An arginine stands among the acidic and nonpolar side chains of a helix, just ahead of a glycine-rich loop. This is the site that an antibody Fv addresses on the target, a bacterial protein containing a barstar (barnase inhibitor) domain. Every structure and outcome here comes from computation, not from an assay.

Target: MPQGPDLPVLVVDGSRFDDLAGFAREVSRLLDGYTWRGNLDALNDVLRGGYGTPPGGFVLRWLHSERSRDALGHAETAHRLERLLPAVDPSGRAAFVARLDAARRGEGPTLFDEIVALVREHGPGGGEAADGVVLELV

Starting Fv: VH: EVQLQQSGADLVKPGASVKLSCTASGFPFSLLDIHWVKQRPEQGLEWIGRIIIIFGNIKYDPKFQGKATITTDTSSNTAYLQLSSLTSEDTAVYYCASRELYYEEFKLYWGQGTSVTVSS VL: DIQMTQSPASLSASVGETVTITCRASGNIKGNLAWYQQKQGKSPQLLVYSASNLADGVPSRFSGSGSGTQYSLKINSLQPEDFGSYYCQHQAKLPRTFGGGTKLEIK

Folding the sequences together gives this model.
Amino acid sequence: MPQGPDLPVLVVDGSRFDDLAGFAREVSRLLDGYTWRGNLDALNDVLRGGYGTPPGGFVLRWLHSERSRDALGHAETAHRLERLLPAVDPSGRAAFVARLDAARRGEGPTLFDEIVALVREHGPGGGEAADGVVLELV
Amino acid sequence: EVQLQQSGADLVKPGASVKLSCTASGFPFSLLDIHWVKQRPEQGLEWIGRIIIIFGNIKYDPKFQGKATITTDTSSNTAYLQLSSLTSEDTAVYYCASRELYYEEFKLYWGQGTSVTVSS
Amino acid sequence: DIQMTQSPASLSASVGETVTITCRASGNIKGNLAWYQQKQGKSPQLLVYSASNLADGVPSRFSGSGSGTQYSLKINSLQPEDFGSYYCQHQAKLPRTFGGGTKLEIK
């Protein structure tokens, strides 16, 4: 990644949380009057400059990100999927359960993977790169 | 490192459909995006569309809406491009290309291309 | 949608020369531009991303520059392996569109 312009830096510190709820709390501290509760669709709006984030782009500096990889790993992914299961449409339930079972076995993509992919969609290499979000995993 | 292996050349008749494959290895399939690119003989490159595997999110260039359909089979680590209602304008080499969604470094991997010939 | 105008369409040069290829975007792409090299019969290969960053393994004789709507690829001291086709592509939003290409031929 080139040395970009002087973008505002928003910091999320992986040492300050051990689960998705904690991550959502830390992210919400960066927002203007909005409590983000971990809904990944809503995170897209945050990354587009909604809810008080800089509209011209920003650096998301994620400190202690390897600790976050563990905290938002397969176990937490399984917990999230278990909580969502009652609301899953019957037509998609079999695929959803397969994903949940994989997470329980320590397999498949994790919450950390999903969040990183979502953030990168709004920066270099992503489909919405003009949003100017630069992810730094430290 | 991601490796993309594409299906072999195809000779098809106008009006038919064809389904091209792109099988990935060397990185977890769900952590890739897969792009499809068309190149007609002696012509430039055209971006067809992309899927983000982990989300199932698909986007097409409007020019290919209705012509192209992108699907995946995660059990075989394979992405597909289906082209319908074939005409001579569809005669081209089709490439898949992929980026790892995980790393900060921009790295792009290309398949070898699949030649599709539409003739009567 | 953003369209890319690439020039020249073809270019003849000798080994050792310096050449420049340009792309103009129909809207501000904020530096989200890639350059690809494609040799005859081969897949495209990434040379430059984000306007000015060299992809891994690309020789330093290649350089990209530009901002806003105007971008350039410069190749210093051409080598025999540099002949082929070059394409720009904006990556600012979807759809990603390519320039029309430049065929770089040995004089």

Antibody residues are marked HC (heavy chain) or LC (light chain), and unmarked residues belong to the target. Numbering is sequential along each chain and follows no antibody scheme.

At the outset, the HC loops meet the helix from D113 to E121, while CDR-H3 and CDR-L3 hydrogen-bond to the backbone between G125 and A130. Each step is compared with the baseline, the best design up to that point.

## Step 1: HC 101

The first change is L to I at HC position 101 in CDR-H3. The leucine rests against A117, and its backbone hydrogen-bonds to R120.

On evaluation, this binder is predicted to bind more strongly than the starting design. The isoleucine touches D113 as well as A117, although the backbone bond is absent from this model. Branching closer to the backbone may suit the helix surface. The variant becomes the baseline.

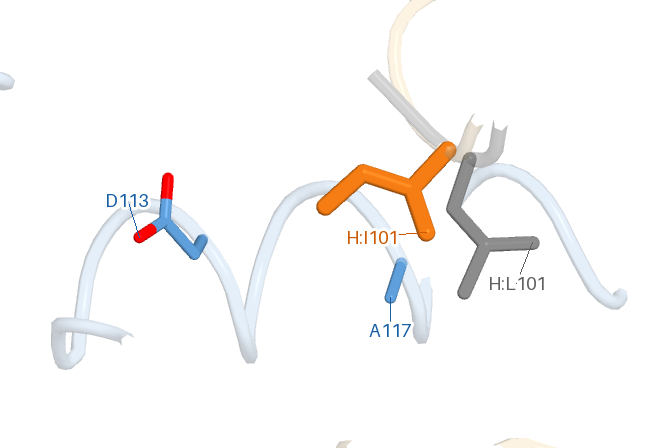
L to I at HC position 101 beside D113 and A117, with the old side chain gray, the new one orange and target residues blue. Here and below, any dashes link polar atoms that lie close in one sampled model; the description keeps to bonds found in a majority of the models.

## Step 2: HC 102 and 104

Two CDR-H3 changes come together: Y to Q at HC position 102 and E to M at HC position 104. The tyrosine contacts F112, D113 and V116 and hydrogen-bonds to D113. The glutamate forms a salt bridge with R120.

The computed result is essentially unaltered binding. The glutamine makes a backbone hydrogen bond to R120, and the methionine only grazes R120 and L135. Either the old contacts contribute little or the effects offset each other. The baseline stays.

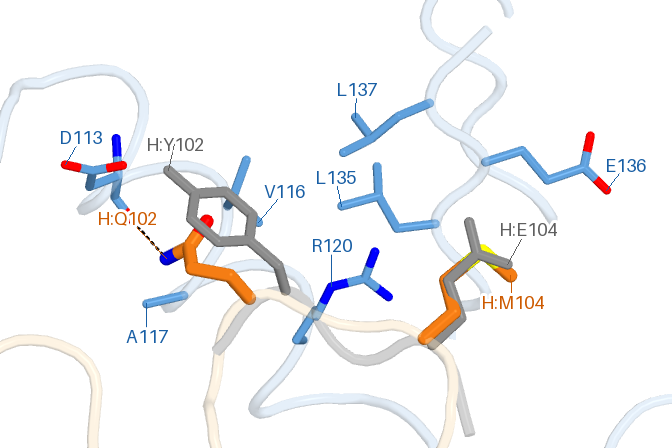
Y to Q at HC position 102 and E to M at HC position 104, with D113, V116, R120 and L135.

## Step 3: HC 50 and 102

This step pairs R to K at HC position 50 with Y to N at HC position 102. The CDR-H2 arginine forms a salt bridge with E121, and the tyrosine lies over F112, D113 and V116.

Introduced into the binder, the pair compromises the predicted affinity. The lysine keeps the salt bridge. The asparagine hydrogen-bonds to D113 but leaves F112 and V116 behind. Lost nonpolar contact could be the cost, but glutamine gives up the same contact in step 2 without a net penalty, so the lysine may also matter. Neither change is kept.

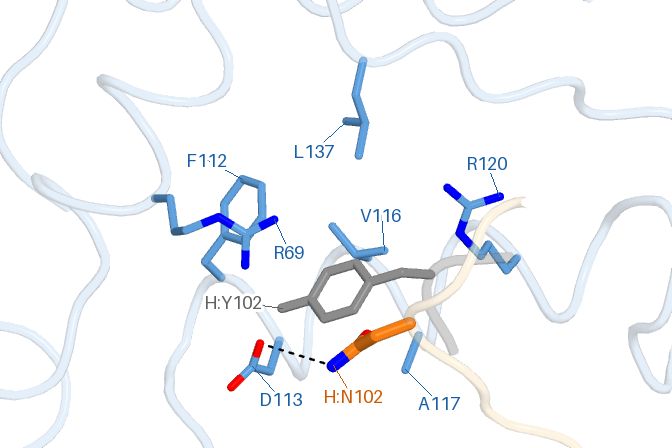
Y to N at HC position 102, with F112, D113 and V116.

## Step 4: LC 94

Next is L to F at LC position 94 in CDR-L3. The leucine lies against G127 and shares a backbone hydrogen bond with it.

After this change, the predicted affinity is far lower. The complex cannot be modelled with confidence, so there are no reliable contacts to explain the drop. The baseline keeps its leucine.

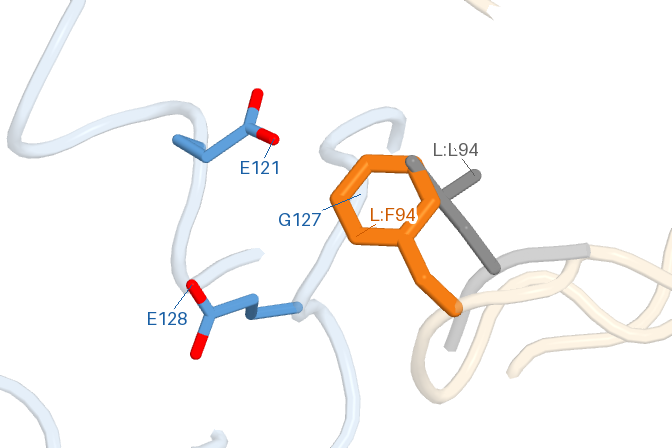
L to F at LC position 94, with E121, G127 and E128.

## Step 5: HC 102 and 104

The changes are Y to M at HC position 102 and E to N at HC position 104. They replace the ring over F112, D113 and V116 and the charge paired with R120.

The predicted consequence is strengthened binding. The methionine contacts F112 and V116, while the asparagine reaches the strand at E136 and L137 and hydrogen-bonds to the L137 backbone. HC Y103 gains a backbone bond to R120, and LC R96 loses its bond to G126. A flexible nonpolar chain plausibly suits the hydrophobic patch, and a neutral amide may approach the acidic E136 more easily than glutamate does. Their contributions cannot be separated, and both enter the baseline.

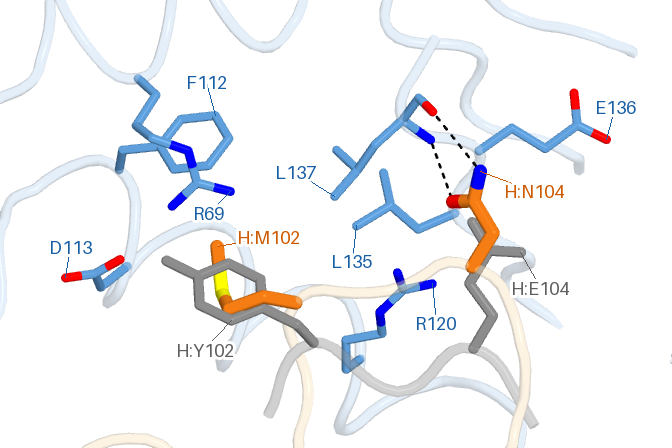
Y to M at HC position 102 and E to N at HC position 104, with F112, R120, E136 and L137.

## Step 6: LC 91

The change is Q to N at LC position 91 in CDR-L3, where the glutamine lightly brushes G125, G126 and A129.

This binder is predicted to bind far more weakly than the baseline. The asparagine hydrogen-bonds to the G126 backbone and pairs its own backbone with A129. New bonds also link HC M102 and HC N104 to R120, and LC K30 to A130. However, HC R99 no longer presses against G125, and HC I101 and HC Y103 lose their backbone bonds to R120. The shorter side chain may disturb how CDR-H3 sits, at a cost the new bonds do not repay. The glutamine stays.

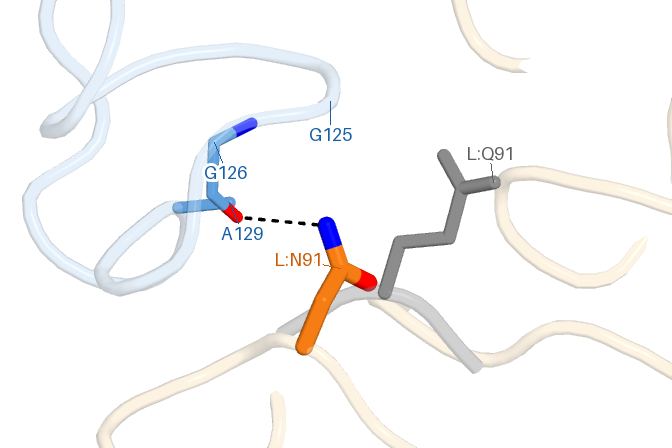
Q to N at LC position 91, with G125, G126 and A129.

## Step 7: HC 55 and 106, LC 50 and 53

The changes are F to I at HC position 55, F to L at HC position 106, S to N at LC position 50 and N to R at LC position 53. HC F55 covers E114, A117 and L118, and HC F106 rests on G125. In CDR-L2, LC S50 skims P2 and P124, while LC N53 contacts P2.

The computation gives much weaker binding, and no trustworthy arrangement of the complex emerges. Removing two aromatic rings from the interface is a possible cause, but no single change can be blamed. All are discarded.

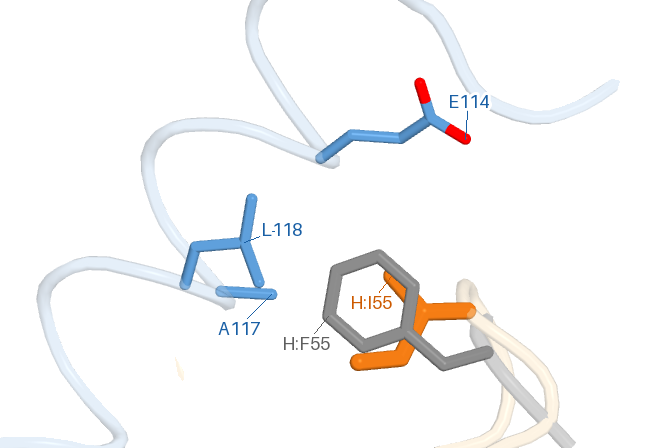
F to I at HC position 55, with E114, A117 and L118.

## Step 8: HC 54

This step tests I to V at HC position 54 in CDR-H2. The isoleucine touches P109, D113 and E114.

Introduced alone, valine reduces the predicted affinity. It still meets P109 and E114 but no longer reaches D113. The extra carbon of isoleucine probably helps fill the space against the helix, and the baseline retains it.

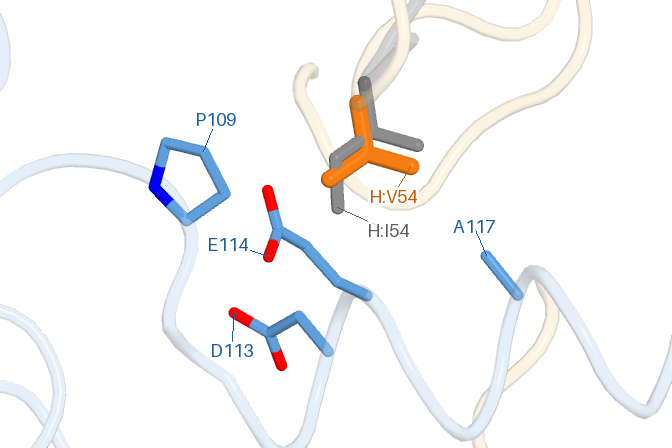
I to V at HC position 54, with P109, D113 and E114.

## Step 9: HC 101, 102, 104 and 106

CDR-H3 receives I to L at HC position 101, M to Y at HC position 102, N to Y at HC position 104 and F to Y at HC position 106. The old residues contact, respectively, A117 and R120, F112 and V116, E136 and L137, and G125.

After these changes, the modelled affinity is far lower. The antibody shifts on the target. HC L101 and HC Y102 make broad contact with the helix, and HC Y106 still meets G125, but HC Y104 touches only E136. The bond to L137 is gone, as is that between HC Y103 and R120. The added bulk may displace the loop, and the set also undoes changes from steps 1 and 5. The baseline stands.

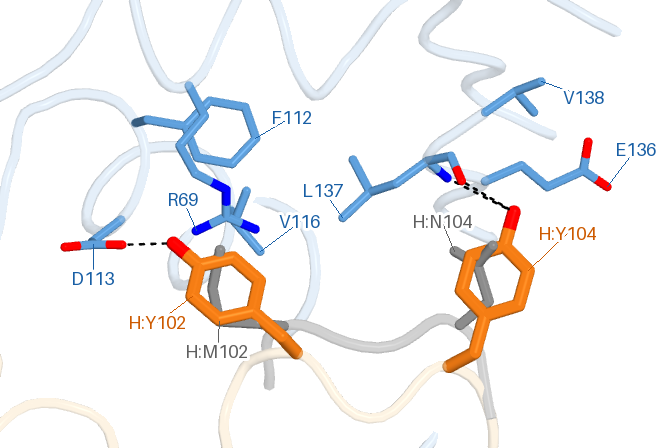
M to Y at HC position 102 and N to Y at HC position 104, with F112, V116, E136 and L137.

## Step 10: HC 57 and 103, LC 50 and 94

The changes are N to K at HC position 57, Y to S at HC position 103, S to F at LC position 50 and L to F at LC position 94. HC N57 has no consistent target contact, and HC Y103 bonds to R120 through its backbone. LC S50 grazes P2 and P124, and LC L94 lies against G127.

The predicted consequence is stronger binding. LC F50 settles against G4, P5 and P124. HC S103 keeps the backbone bond, LC F94 keeps the G127 contact, and HC K57 makes no lasting contact. In addition, HC I52 meets E121, HC N104 bonds to R120, and LC R96 regains G126.

Aromatic rings pack well against proline, so LC F50 is a plausible contributor, although it is not tested alone. LC F94, so costly in step 4, is tolerated here, which suggests that its effect depends on the surrounding sequence. All four changes join the baseline.

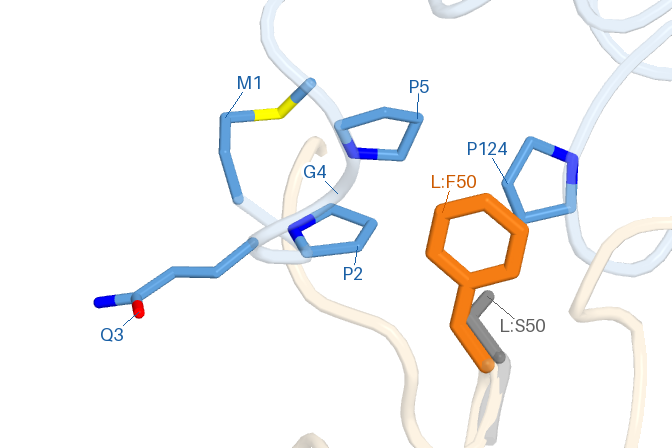
S to F at LC position 50, with G4, P5 and P124.

## Step 11: HC 55

The change is F to L at HC position 55, whose ring covers E114, A117 and L118.

This binder is expected to bind more weakly than the baseline. Leucine touches the same residues, so the list of contacts does not explain the loss. A broad, flat ring may cover the helix more fully. Phenylalanine stays.

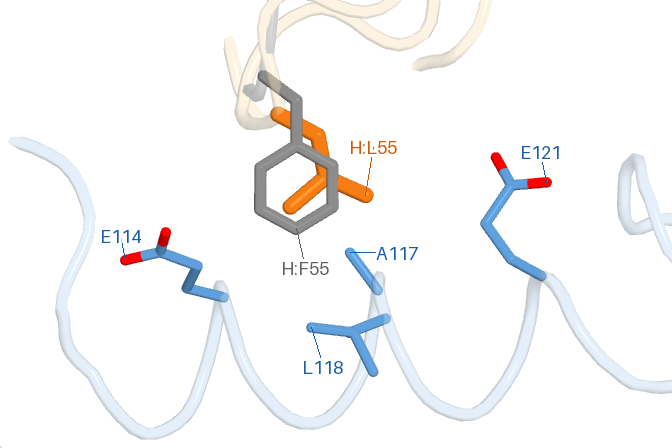
F to L at HC position 55, with E114, A117 and L118.

## Step 12: HC 54, 55, 100 and 104

This step combines I to L at HC position 54, F to Y at HC position 55, E to I at HC position 100 and N to E at HC position 104. The first two residues span the surface from P109 to L118, while HC E100 has no stable contact. HC N104 touches M1, E136 and L137 and hydrogen-bonds to R120 and the L137 backbone.

The computed result is much weaker binding, with no dependable model of the complex. A hydroxyl near L118 or a negative charge near E136 could be unfavorable, but neither idea can be checked here. None of the changes is kept.

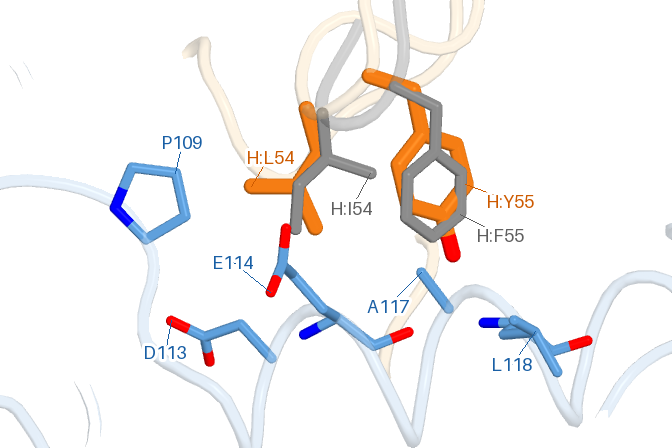
F to Y at HC position 55 and I to L at HC position 54, overlaid on the baseline, with P109, D113, E114, A117 and L118.

## Step 13: LC 92

The change is A to L at LC position 92 in CDR-L3. The alanine's backbone hydrogen-bonds to the backbone of A129 and A130.

Introduced into the binder, leucine roughly conserves the predicted affinity. It keeps the bond to A130 and adds side-chain contact there, but the bond to A129 disappears, and LC N32 also loses touch with A129. Gain and loss appear to balance, and the baseline keeps alanine.

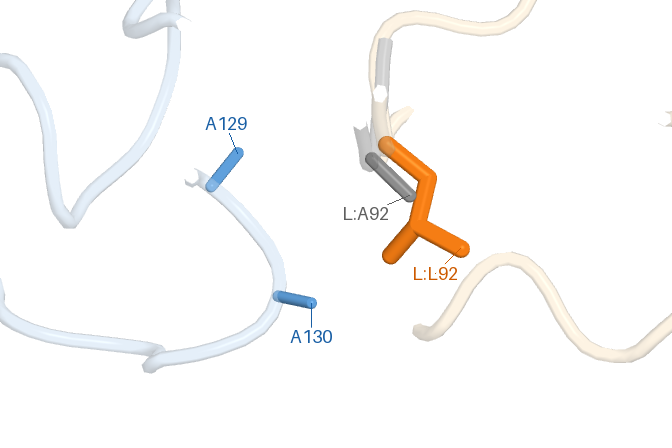
A to L at LC position 92, with A129 and A130.

## Step 14: HC 31 and 52, LC 30 and 53

The changes are L to K at HC position 31, I to F at HC position 52, K to G at LC position 30 and N to D at LC position 53. The first three residues touch D113, E121 and A130, respectively. LC N53 contacts P2 and Q3 and hydrogen-bonds to the Q3 backbone.

After these changes, the predicted affinity is lower. HC K31 forms a salt bridge with D113, and HC F52 and HC I54 both reach A117. However, LC G30 loses A130, LC D53 merely brushes M1, and HC N104 loses E136. An aspartate side chain cannot donate a hydrogen bond as asparagine does, and the losses may together outweigh the new salt bridge. The baseline is unchanged.

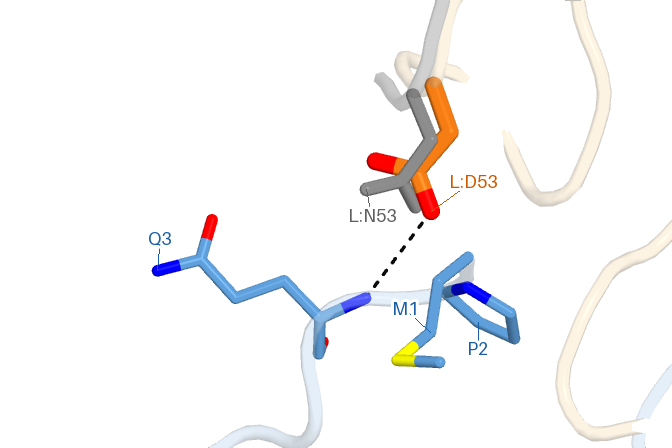
N to D at LC position 53, with M1, P2 and Q3.

## Step 15: HC 30 and 55

Here S to I at HC position 30 accompanies F to L at HC position 55. The CDR-H1 serine just reaches P109, and the phenylalanine covers E114, A117 and L118.

The predicted consequence is weakened binding. The isoleucine makes fuller contact with P109, and the leucine keeps the ring's partners. HC M102 picks up F112, and LC F50 picks up Q3. Since the leucine alone is unfavorable in step 11, it likely accounts for the loss, which the added contacts do not make up. Neither change is kept.

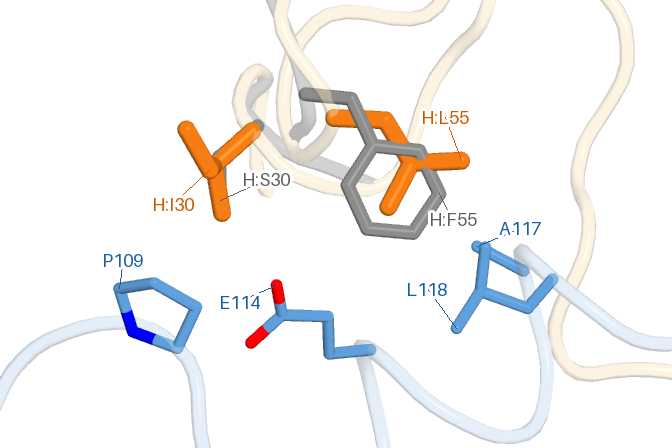
F to L at HC position 55 and S to I at HC position 30, with P109, E114, A117 and L118.

## What the target wants from a binder

The best design is the baseline from step 10. It differs from the start by HC K57, I101, M102, S103 and N104 and by LC F50 and F94. Its interface is modelled with confidence, and its predicted binding is far stronger than that of the starting Fv.

Final Fv: VH: EVQLQQSGADLVKPGASVKLSCTASGFPFSLLDIHWVKQRPEQGLEWIGRIIIIFGKIKYDPKFQGKATITTDTSSNTAYLQLSSLTSEDTAVYYCASREIMSNEFKLYWGQGTSVTVSS VL: DIQMTQSPASLSASVGETVTITCRASGNIKGNLAWYQQKQGKSPQLLVYFASNLADGVPSRFSGSGSGTQYSLKINSLQPEDFGSYYCQHQAKFPRTFGGGTKLEIK

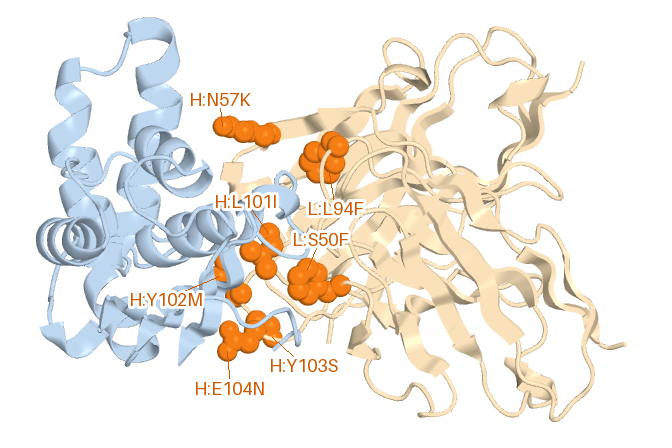
The final complex, with the target pale blue, the binder pale orange and side chains that differ from the start shown as orange spheres.

Along the helix, the predictions favor closely fitted nonpolar side chains, even beside acidic residues. Isoleucine at HC 54 and HC 101 and phenylalanine at HC 55 have the support of single changes. The best design also places HC M102 against V116 and pairs HC R50 with E121.

Around R120, the favored arrangement uses hydrogen bonds from the backbone of HC 101 and HC 103 and from a small neutral amide at HC 104, which also reaches L137. A salt bridge to R120 appears dispensable.

The glycine-rich loop offers mostly backbone. In the best model it is held by hydrogen bonds from HC R99, LC R96 and LC A92, with HC F106 and LC F94 lying against it. At the target's N-terminus, the same model places an aromatic ring at LC 50 and a hydrogen-bond donor at LC 53, although neither is tested in isolation.

The predictions argue against shortening HC I54 or LC Q91, removing the ring at HC 55, and crowding CDR-H3 with tyrosines. They also warn against adopting LC F94 without its companion changes, or assuming that an extra hydrogen bond or salt bridge will pay for contacts lost elsewhere.